The target is a DUF305 domain-containing protein from Comamonadaceae.

Target sequence: MSGAGMDMKGMDMKGMMKDNNDKMSSMQMTGNVDVDFAMMMRIHHLGAIDMAQAELKDGKAPEMRKMAQNIIAAQKKEIAQLDKFLAKNGHPVDKMSK

Starting antibody Fv, numbered sequentially along each chain: VH: QVQLQESGPGLVKPSETLSLTCTVSGFPISSASWHWVRQAPGKGLEWLGVIPFSVLAVYNTPFTSRLTISVDTSKNQFSLKLSSVTAADTAVYYCARPSGQALDHWGQGTLVTVSS VL: EIVLTQSPDFQSVTPKEKVTITCRASQSVSNYLHWYQQKPDQSPKLLIKHASTLESGIPSRFSGSGSGTDFTLTINSLEAEDAATYYCQQSKLLPDTFGQGTKLEIK

Computed backbone of the complex, before any changes:
């Protein structure tokens, strides 16, 4: 992950793609196919949400804005399902700030 | 510039919990994977665990029952707790961050001694 | 888990010599094999990533080769400052593992 590309403020869609690709390529495999799939797809979906939010911020075409809204809703629902699976089948994280 | 610094007590009594914090500057904690590695005196490097993107921790097999890695995004810190320590847990503890998957940034390390 | 076995454990070397350190994995790690240098009382330092890619700032006398199960770190003309312990590490499959280390001393 490049240090310059980690500032999320003002990031354009090309920067969002690079950030997501860096996260995906740095993800290591556990050897459990279901856990590996869940972790990788979670990262992918967060990137898709970031790009869809950029469309809603600056996009003007109604059909693309509607598609972005639908993507966000669907991807958030799937992330919740992935997180539920990971919590049941992985090692919980103690997140002190959450 | 990314910098990592370990902090915590240098002396822990047997059977108690070893607790360390890695403070990260120059990089958001939620945007990377963060590793803990230790090294007993005169011994090699031992990988302890990773927390990728503040999502879910994965621990080395011998530590799954005793190790907890946690994240505090508001302080840009991640932490290690190792319960029920013995003299075998005496080591220098490092936090580290990968670029890709190679660990290119390391803290200075902090020695923790487990002594009765 | 993937076991990494380094050879030799220890080598006493003369400056300007070519030094070869090997790392053998118990199963294929593809190119997910990295090399680190550690001097006494210092943190490990990344030398080579993904088997053969030299990390920025590392002298060109260091090189890495191999894929799959057999990997080599080469120091083509040893300098006095290269006296250190060298570790290989695999990242193909969690948990990450390190080799046991190779200590180089200056004769």
């Amino acid at each position: 992950m490049s240090g310059a590309g980690m500032d999320m403020k003002g990031m354009d869609m090309k920067g969002m793609m690079k950030d997501n690709n860096d996260k995906m390529s740095s993800m290591q495999m556990t050897g459990n196919v279901d856990v590996d799939f869940a972790m990788m797809m979670r990262i992918h979906h967060l990137g898709a949400i970031d790009m869809a939010q950029a469309e809603l911020k600056d996009g003007k075409a109604p059909e693309m804005r509607k598609m972005a809204q639908n993507i966000i809703a669907a991807q958030k629902k799937e992330i919740a399902q992935l997180d539920k699976f990971l919590a049941k089948n992985g090692h919980p994280v103690d997140k002190m700030s959450k | 510039q990314v910098q990592l610094q370990e902090s915590g007590p240098g002396l822990v009594k047997p059977s108690e919990t070893l607790s360390l914090t890695c403070t990260v500057s120059g990089f958001p904690i939620s945007s990377a994977s963060w590793h803990w590695v230790r090294q007993a005196p005169g011994k090699g490097l031992e990988w302890l665990g990773v927390i990728p993107f503040s999502v879910l921790a994965v621990y080395n097999t011998p530590f799954t029952s005793r190790l907890t890695i946690s994240v505090d995004t508001s302080k840009n810190q991640f932490s290690l707790k190792l319960s029920s320590v013995t003299a075998a847990d005496t080591a220098v503890y490092y936090c580290a961050r990968p670029s890709g998957q190679a660990l290119d940034h390391w803290g200075q390390g902090t020695l923790v001694t487990v002594s009765s | 888990e993937i076991v990494l076995t380094q050879s030799p454990d220890f080598q006493s070397v003369t400056p300007k010599e070519k030094v070869t350190i090997t790392c053998r994995a118990s199963q294929s790690v593809s190119n997910y094999l990295h090399w680190y240098q550690q001097k006494p009382d210092q943190s490990p330092k990344l030398l080579i990533k993904h088997a053969s890619t030299l990390e920025s700032g590392i002298p060109s006398r260091f090189s890495g080769s191999g894929s799959g199960t057999d990997f080599t770190l080469t120091i083509n003309s040893l300098e006095a400052e290269d006296a250190a312990t060298y570790y290989c590490q695999q990242s193909k499959l969690l948990p990450d593992t390190f080799g046991q280390g190779t200590k180089l001393e200056i004769k």

All structures and binding effects described here are computed predictions, not measurements.

Heavy F27Y, heavy F53Y and light S91T together have essentially no effect on predicted binding. Heavy Y53 still rests against target K23 and I43, and adds a hydrogen bond to S26. But light T91 loses a backbone hydrogen bond to target Q28, and the antibody shifts, shedding contacts elsewhere. Heavy position 27 has no lasting contact either way. Gains and losses may cancel, and the starting design remains the baseline.

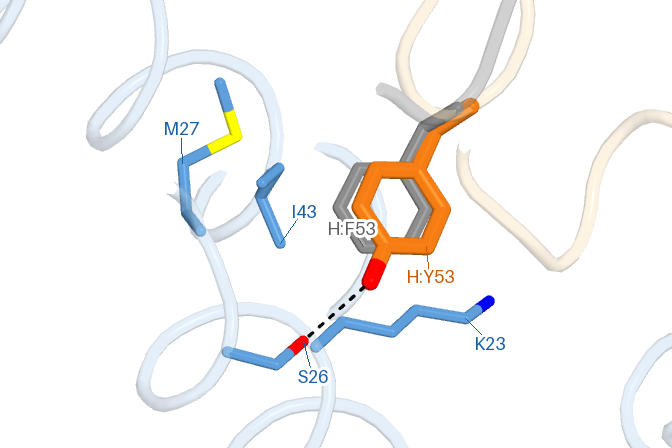
Heavy F53Y near target K23, S26, M27 and I43, with the old side chain gray, the new one orange and the target blue. The close-ups each come from a single predicted structure, whose polar contacts are dashed; some don't hold up in repeat predictions, and the text doesn't count them.

Introducing heavy I51F, A57V and Q101S lowers predicted affinity. In the baseline, heavy I51 touches target V93, heavy A57 grazes H91 and V93, and heavy Q101 lies against S26 and Q28. The mutant cannot be placed reliably on the target, so the cause is unclear.

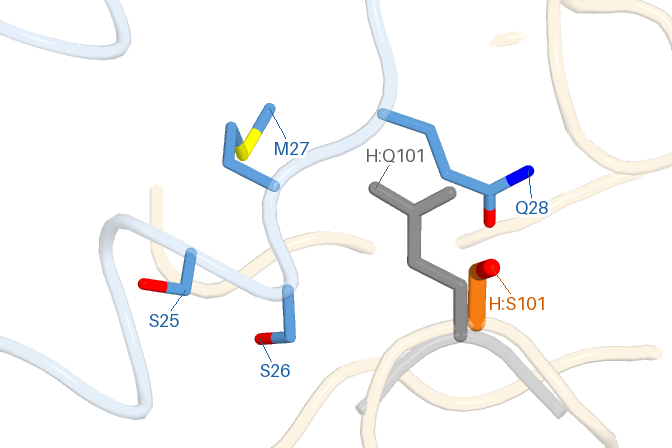
Heavy Q101S beside target S25, S26, M27 and Q28.

With heavy L56F and light S91N, the antibody's modelled hold on the target is weaker. Heavy L56 originally sits against target M39, G90 and H91, while the light S91 backbone bonds to Q28. Both replacements are larger and might crowd these sites, but the mutant's position is too uncertain to tell.

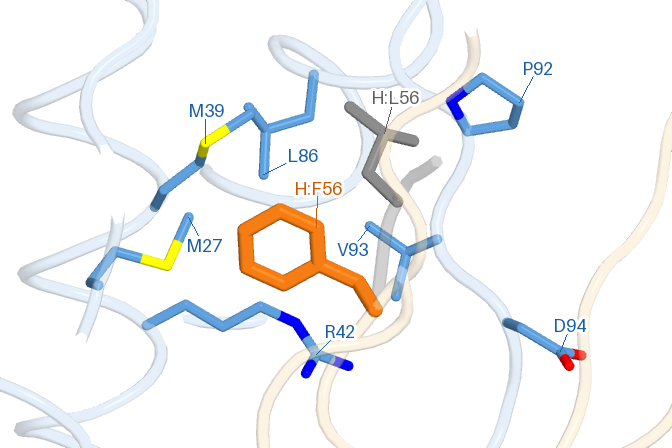
Heavy L56F among target residues including M39, R42 and L86.

Adding heavy S31T, heavy S99D and light L94G should make binding much weaker. The two serines contribute little contact, whereas light L94 lies along target Q28, M29 and T30 and pairs backbones with M29. Losing that leucine is a plausible cause, though there is no dependable mutant complex to inspect.

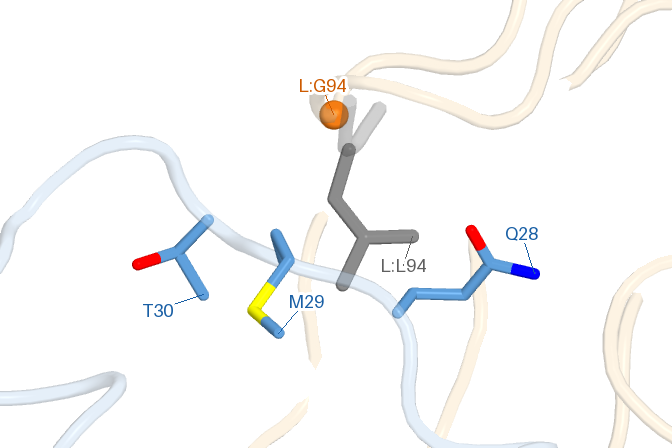
Light L94G beside target Q28, M29 and T30.

For heavy A32S and P52Q, the predicted verdict is a greatly improved binder. Heavy P52, in CDR-H2, rested against target M27 and M39. Glutamine instead hydrogen-bonds to the backbone of target Q28, something a proline side chain cannot do. Heavy H35 also gains a bond to Q28, while heavy F53 reaches target M39 and heavy L56 trades H91 for V35.

Heavy position 32 makes no steady contact before or after, so glutamine is the more visible explanation, although serine could help indirectly. This mutant becomes the baseline.

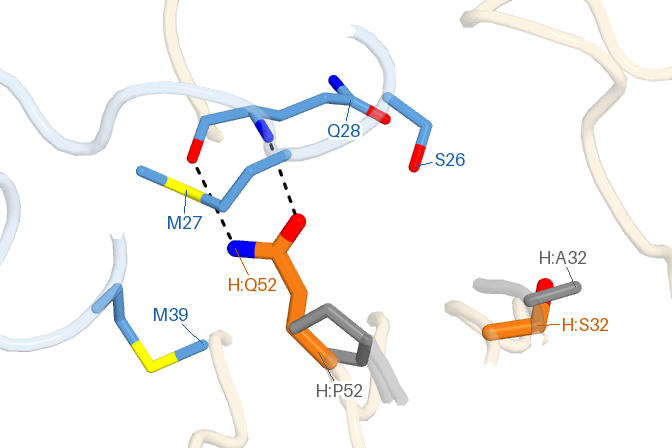
Heavy P52Q and A32S with target S26, M27, Q28 and M39.

Heavy S31Q, heavy V55W and light L93N sharply weaken predicted binding. Heavy V55 sat against target M39 and R42, but tryptophan meets D94 and S97 as the antibody shifts. Heavy Q31 reaches target M6 and light N93 bonds to the G31 backbone, while heavy F53 and L56 lose hydrophobic contacts with target M39, I43 and V35. The bulky ring may not fit the original arrangement.

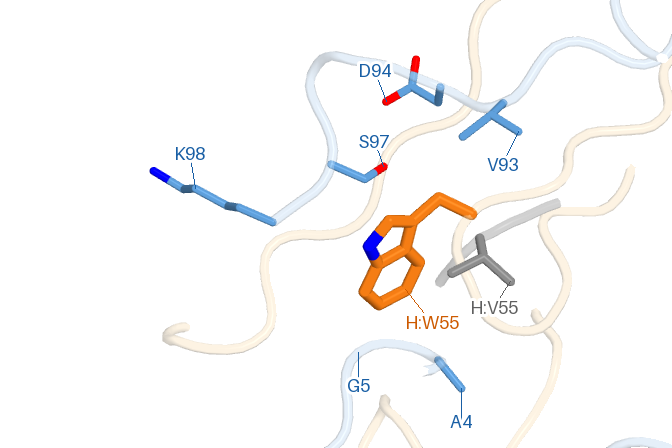
Heavy V55W near target V93, D94 and S97, with the old binder overlaid on the new pose.

Introducing heavy G100L, light L93I and light D96T reduces computed affinity. Heavy L100 reaches target D22, and light I93 slides from target M29 and T30 to T30 and G31. Target Q28 loses its hydrogen bonds to light positions 96 and 91 and to heavy H35, which may outweigh the backbone bonds gained elsewhere.

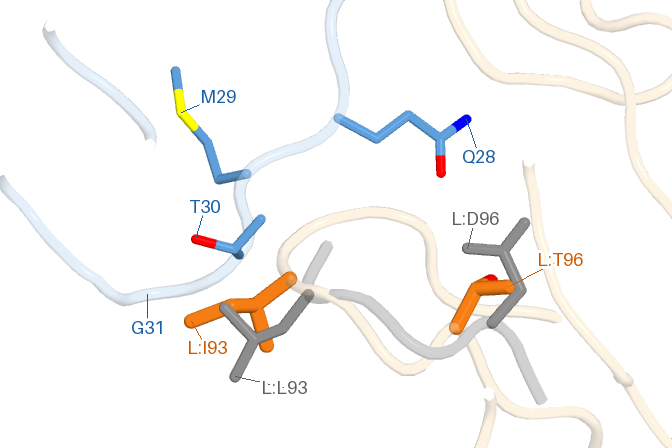
Light L93I and D96T beside target Q28, M29, T30 and G31.

In the heavy P98L and Q101R mutant, the predicted hold is weaker. Leucine reaches target S26 and Q28, where proline had no stable contact. Arginine keeps glutamine's bonds to the target S25 and M27 backbone but no longer lies against Q28, and light S91 loses its bond to that residue too. These losses around Q28 may matter more than the gains.

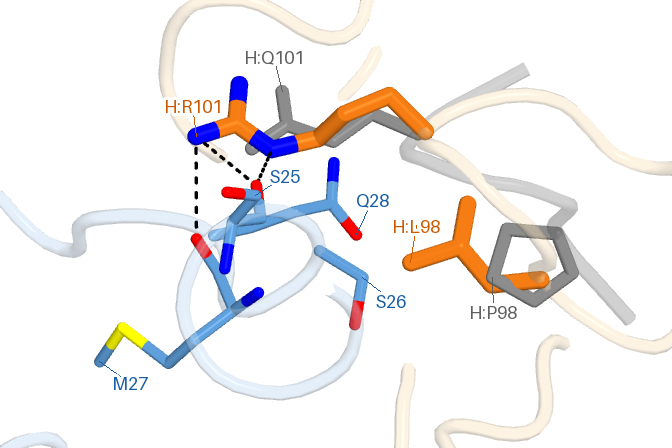
Heavy Q101R and P98L with target S25, S26, M27 and Q28.

Adding heavy I51F, heavy Q101T and light K49F should loosen binding. Heavy F51 gives up isoleucine's contact with target V93. Heavy T101 still touches target S26 and Q28 but loses the bonds to the S25 and M27 backbone, probably because threonine is too short. Light position 49 stays off the interface.

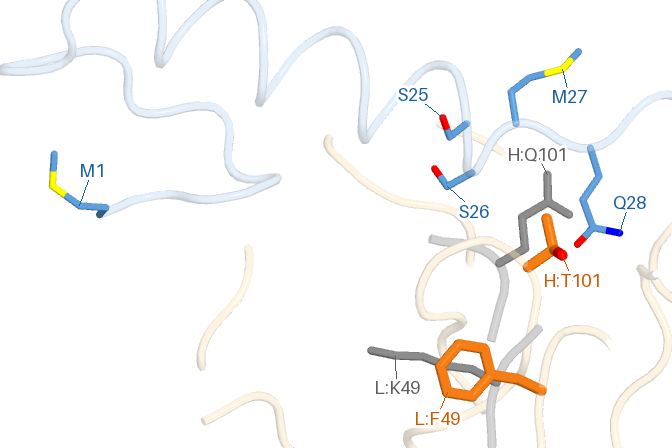
Heavy Q101T and light K49F with target M1 and S25 through Q28.

For heavy S31K and A57T, the computed verdict is an impaired binder. Heavy S31 only brushed target K23, and lysine now presses a second positive charge against it. Heavy position 57 skims target H91 and P92 in both designs, making repulsion the likelier explanation.

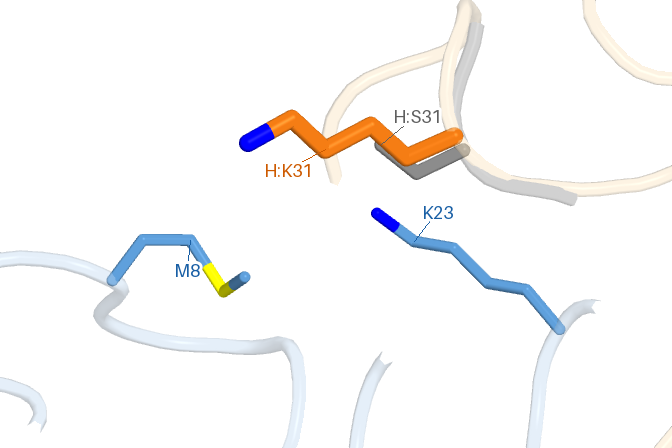
Heavy S31K near target M8 and K23.

Heavy P28S, S32A and P98G weaken modelled binding. None of these positions holds the target before or after, so direct contacts do not explain the result. Heavy G100 gains a bond to target S26 while light S91 loses its bond to Q28, perhaps because removing two prolines loosens the loops.

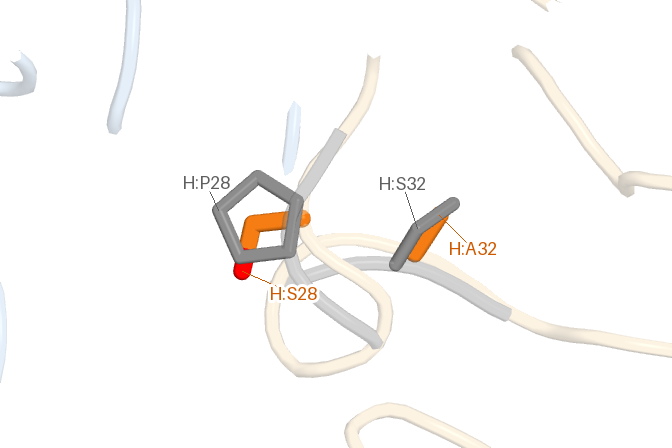
Heavy P28S and S32A, with no target residue close enough to draw.

Introducing heavy V58I, heavy P98L and light D96S raises predicted affinity. Isoleucine's extra carbon turns a glancing touch on target T30 into a firm contact, and leucine settles against target S26, M27 and Q28. Heavy S33 gains a bond to the target S26 backbone, heavy F53 also reaches S26, and heavy L56 meets L86.

In exchange, light position 96 loses its bond to target Q28, and heavy Q101 stops resting against S26 and Q28. Heavy P98L appeared in a weaker mutant alongside Q101R, so it is no guarantee by itself. All three mutations join the baseline.

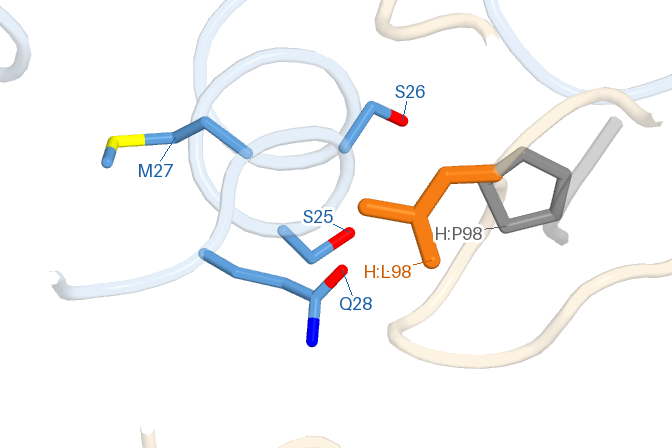
Heavy P98L beside target S25, S26, M27 and Q28.

With heavy S31D, heavy I58V and light S91M, the expected hold is far weaker. Aspartate forms a salt bridge with target K23, but valine retreats from target T30 and methionine loses serine's backbone bond and close fit to Q28. Heavy S33 and F53 also let go of target S26, and heavy Q52 of M27. A favorable charge pair apparently cannot cover those losses.

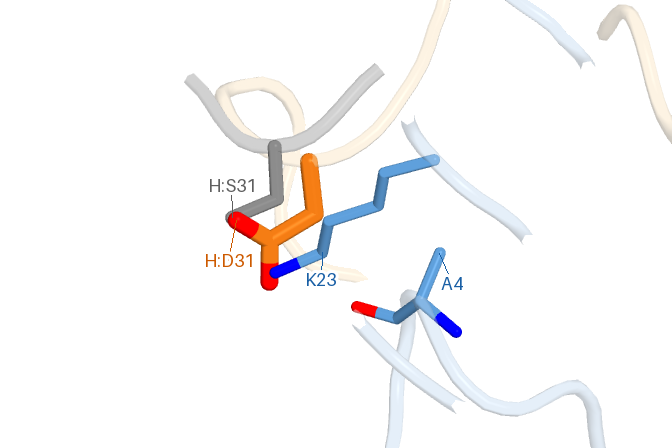
Heavy S31D near target A4 and K23.

Adding heavy I58V and light L93I should make binding weaker. Valine again falls short of target T30, and isoleucine again leaves target M29 for T30 and G31. Heavy Q52 and L56 lose target M27 and L86, and heavy Y59 loses a bond to H91. Side-chain shape seems to matter even in such conservative swaps.

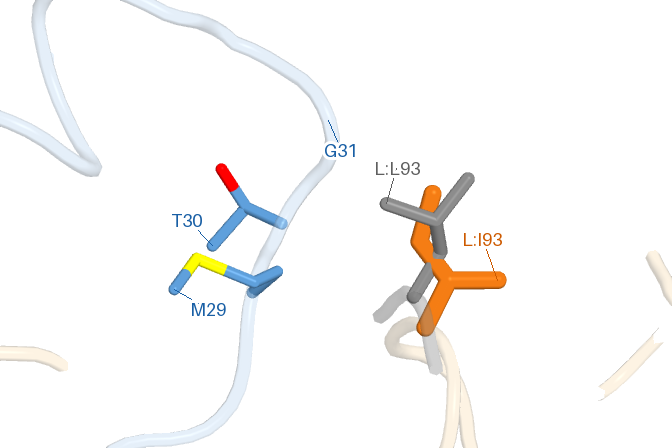
Light L93I beside target M29, T30 and G31.

For heavy S33V, heavy F53Q and light L94V, the prediction is a severely impaired binder. Heavy V33 lacks a hydroxyl to bond with the target S26 backbone. Heavy F53 spanned target K23, S26, M27, M39 and I43, whereas glutamine keeps only M39 and I43. Light V94 retains its backbone bond to target M29 but no longer nestles against it. Each loss could contribute.

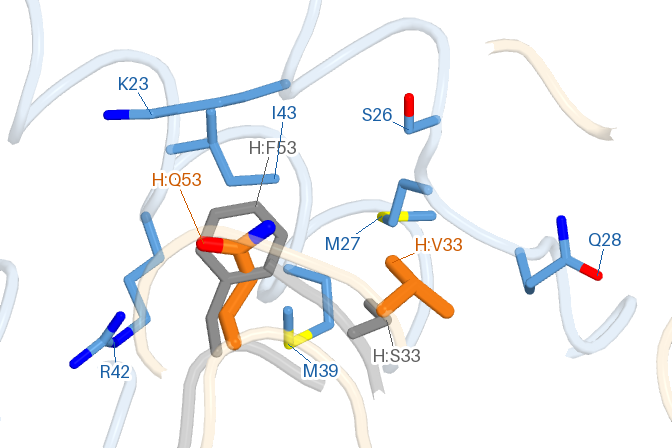
Heavy F53Q and S33V with target residues including S26, M27, M39 and I43.

Heavy F27Q and L56H greatly weaken computed binding. Glutamine loses phenylalanine's contact with target G5. Histidine keeps target V35 and L86 but loses M39, and its polar ring may suit this hydrophobic patch poorly. Heavy S33, Q52 and F53 also lose contacts with target S26 and M27.

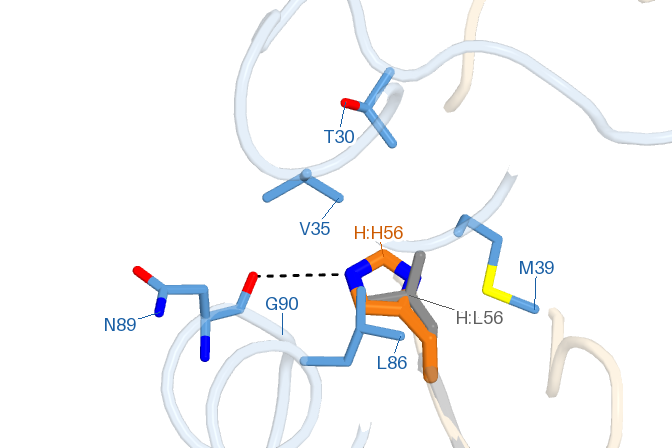
Heavy L56H among target residues including V35, M39 and L86.

Introducing heavy F27P, V55L and S99G lowers predicted affinity steeply. Proline loses the contact with target G5, leucine moves from target R42 to L46, and glycine drops a faint touch on S26. The antibody shifts, separating heavy S33, I51 and Q52 from contacts with target S26, V93 and M27. As with tryptophan, extra bulk at heavy position 55 may be displacing the loop.

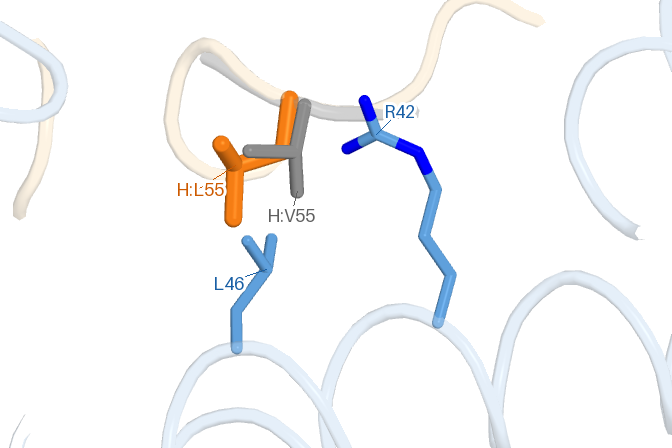
Heavy V55L near target R42 and L46, with the old binder overlaid on the new pose.

The best design carries heavy A32S, P52Q, V58I and P98L, plus light D96S. It is predicted to bind far better than the starting antibody, with moderate confidence in the modelled interface.

Final sequence: VH: QVQLQESGPGLVKPSETLSLTCTVSGFPISSSSWHWVRQAPGKGLEWLGVIQFSVLAIYNTPFTSRLTISVDTSKNQFSLKLSSVTAADTAVYYCARLSGQALDHWGQGTLVTVSS VL: EIVLTQSPDFQSVTPKEKVTITCRASQSVSNYLHWYQQKPDQSPKLLIKHASTLESGIPSRFSGSGSGTDFTLTINSLEAEDAATYYCQQSKLLPSTFGQGTKLEIK

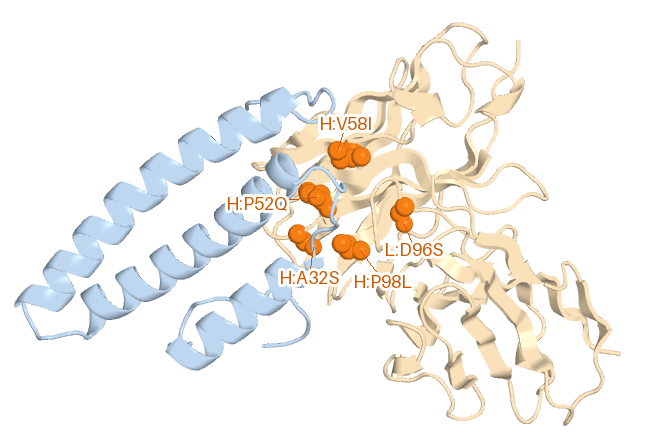
The final complex, with the target pale blue, the binder pale orange and the mutated side chains as orange spheres.

The predictions favor a binder that grips target S25 through T30 with both hydrogen bonds and nonpolar side chains. Glutamines at heavy 52 and 101 and serine at heavy 33 reach its backbone, while heavy H35 and the light S91 backbone bond to Q28. Leucines at heavy 98, light 93 and light 94, with isoleucine at heavy 58, cover the same stretch.

On the target's helices, they favor an aromatic ring at heavy 53 against M39 and I43, a compact valine at heavy 55 beside R42, and leucine at heavy 56 among V35, M39 and L86. Heavy I51 rests on target V93, and backbone bonds from CDR-H2 and heavy framework I69 and V71 secure target H91 through M96.

They disfavor extra bulk at heavy 55, rings at heavy 51 or 56, lysine facing target K23, and shorter side chains at heavy 101 or light 94. Because the mutations come in groups, these preferences are inferences. In the models, a new contact rarely pays when it disturbs the existing hold around target S26 to Q28.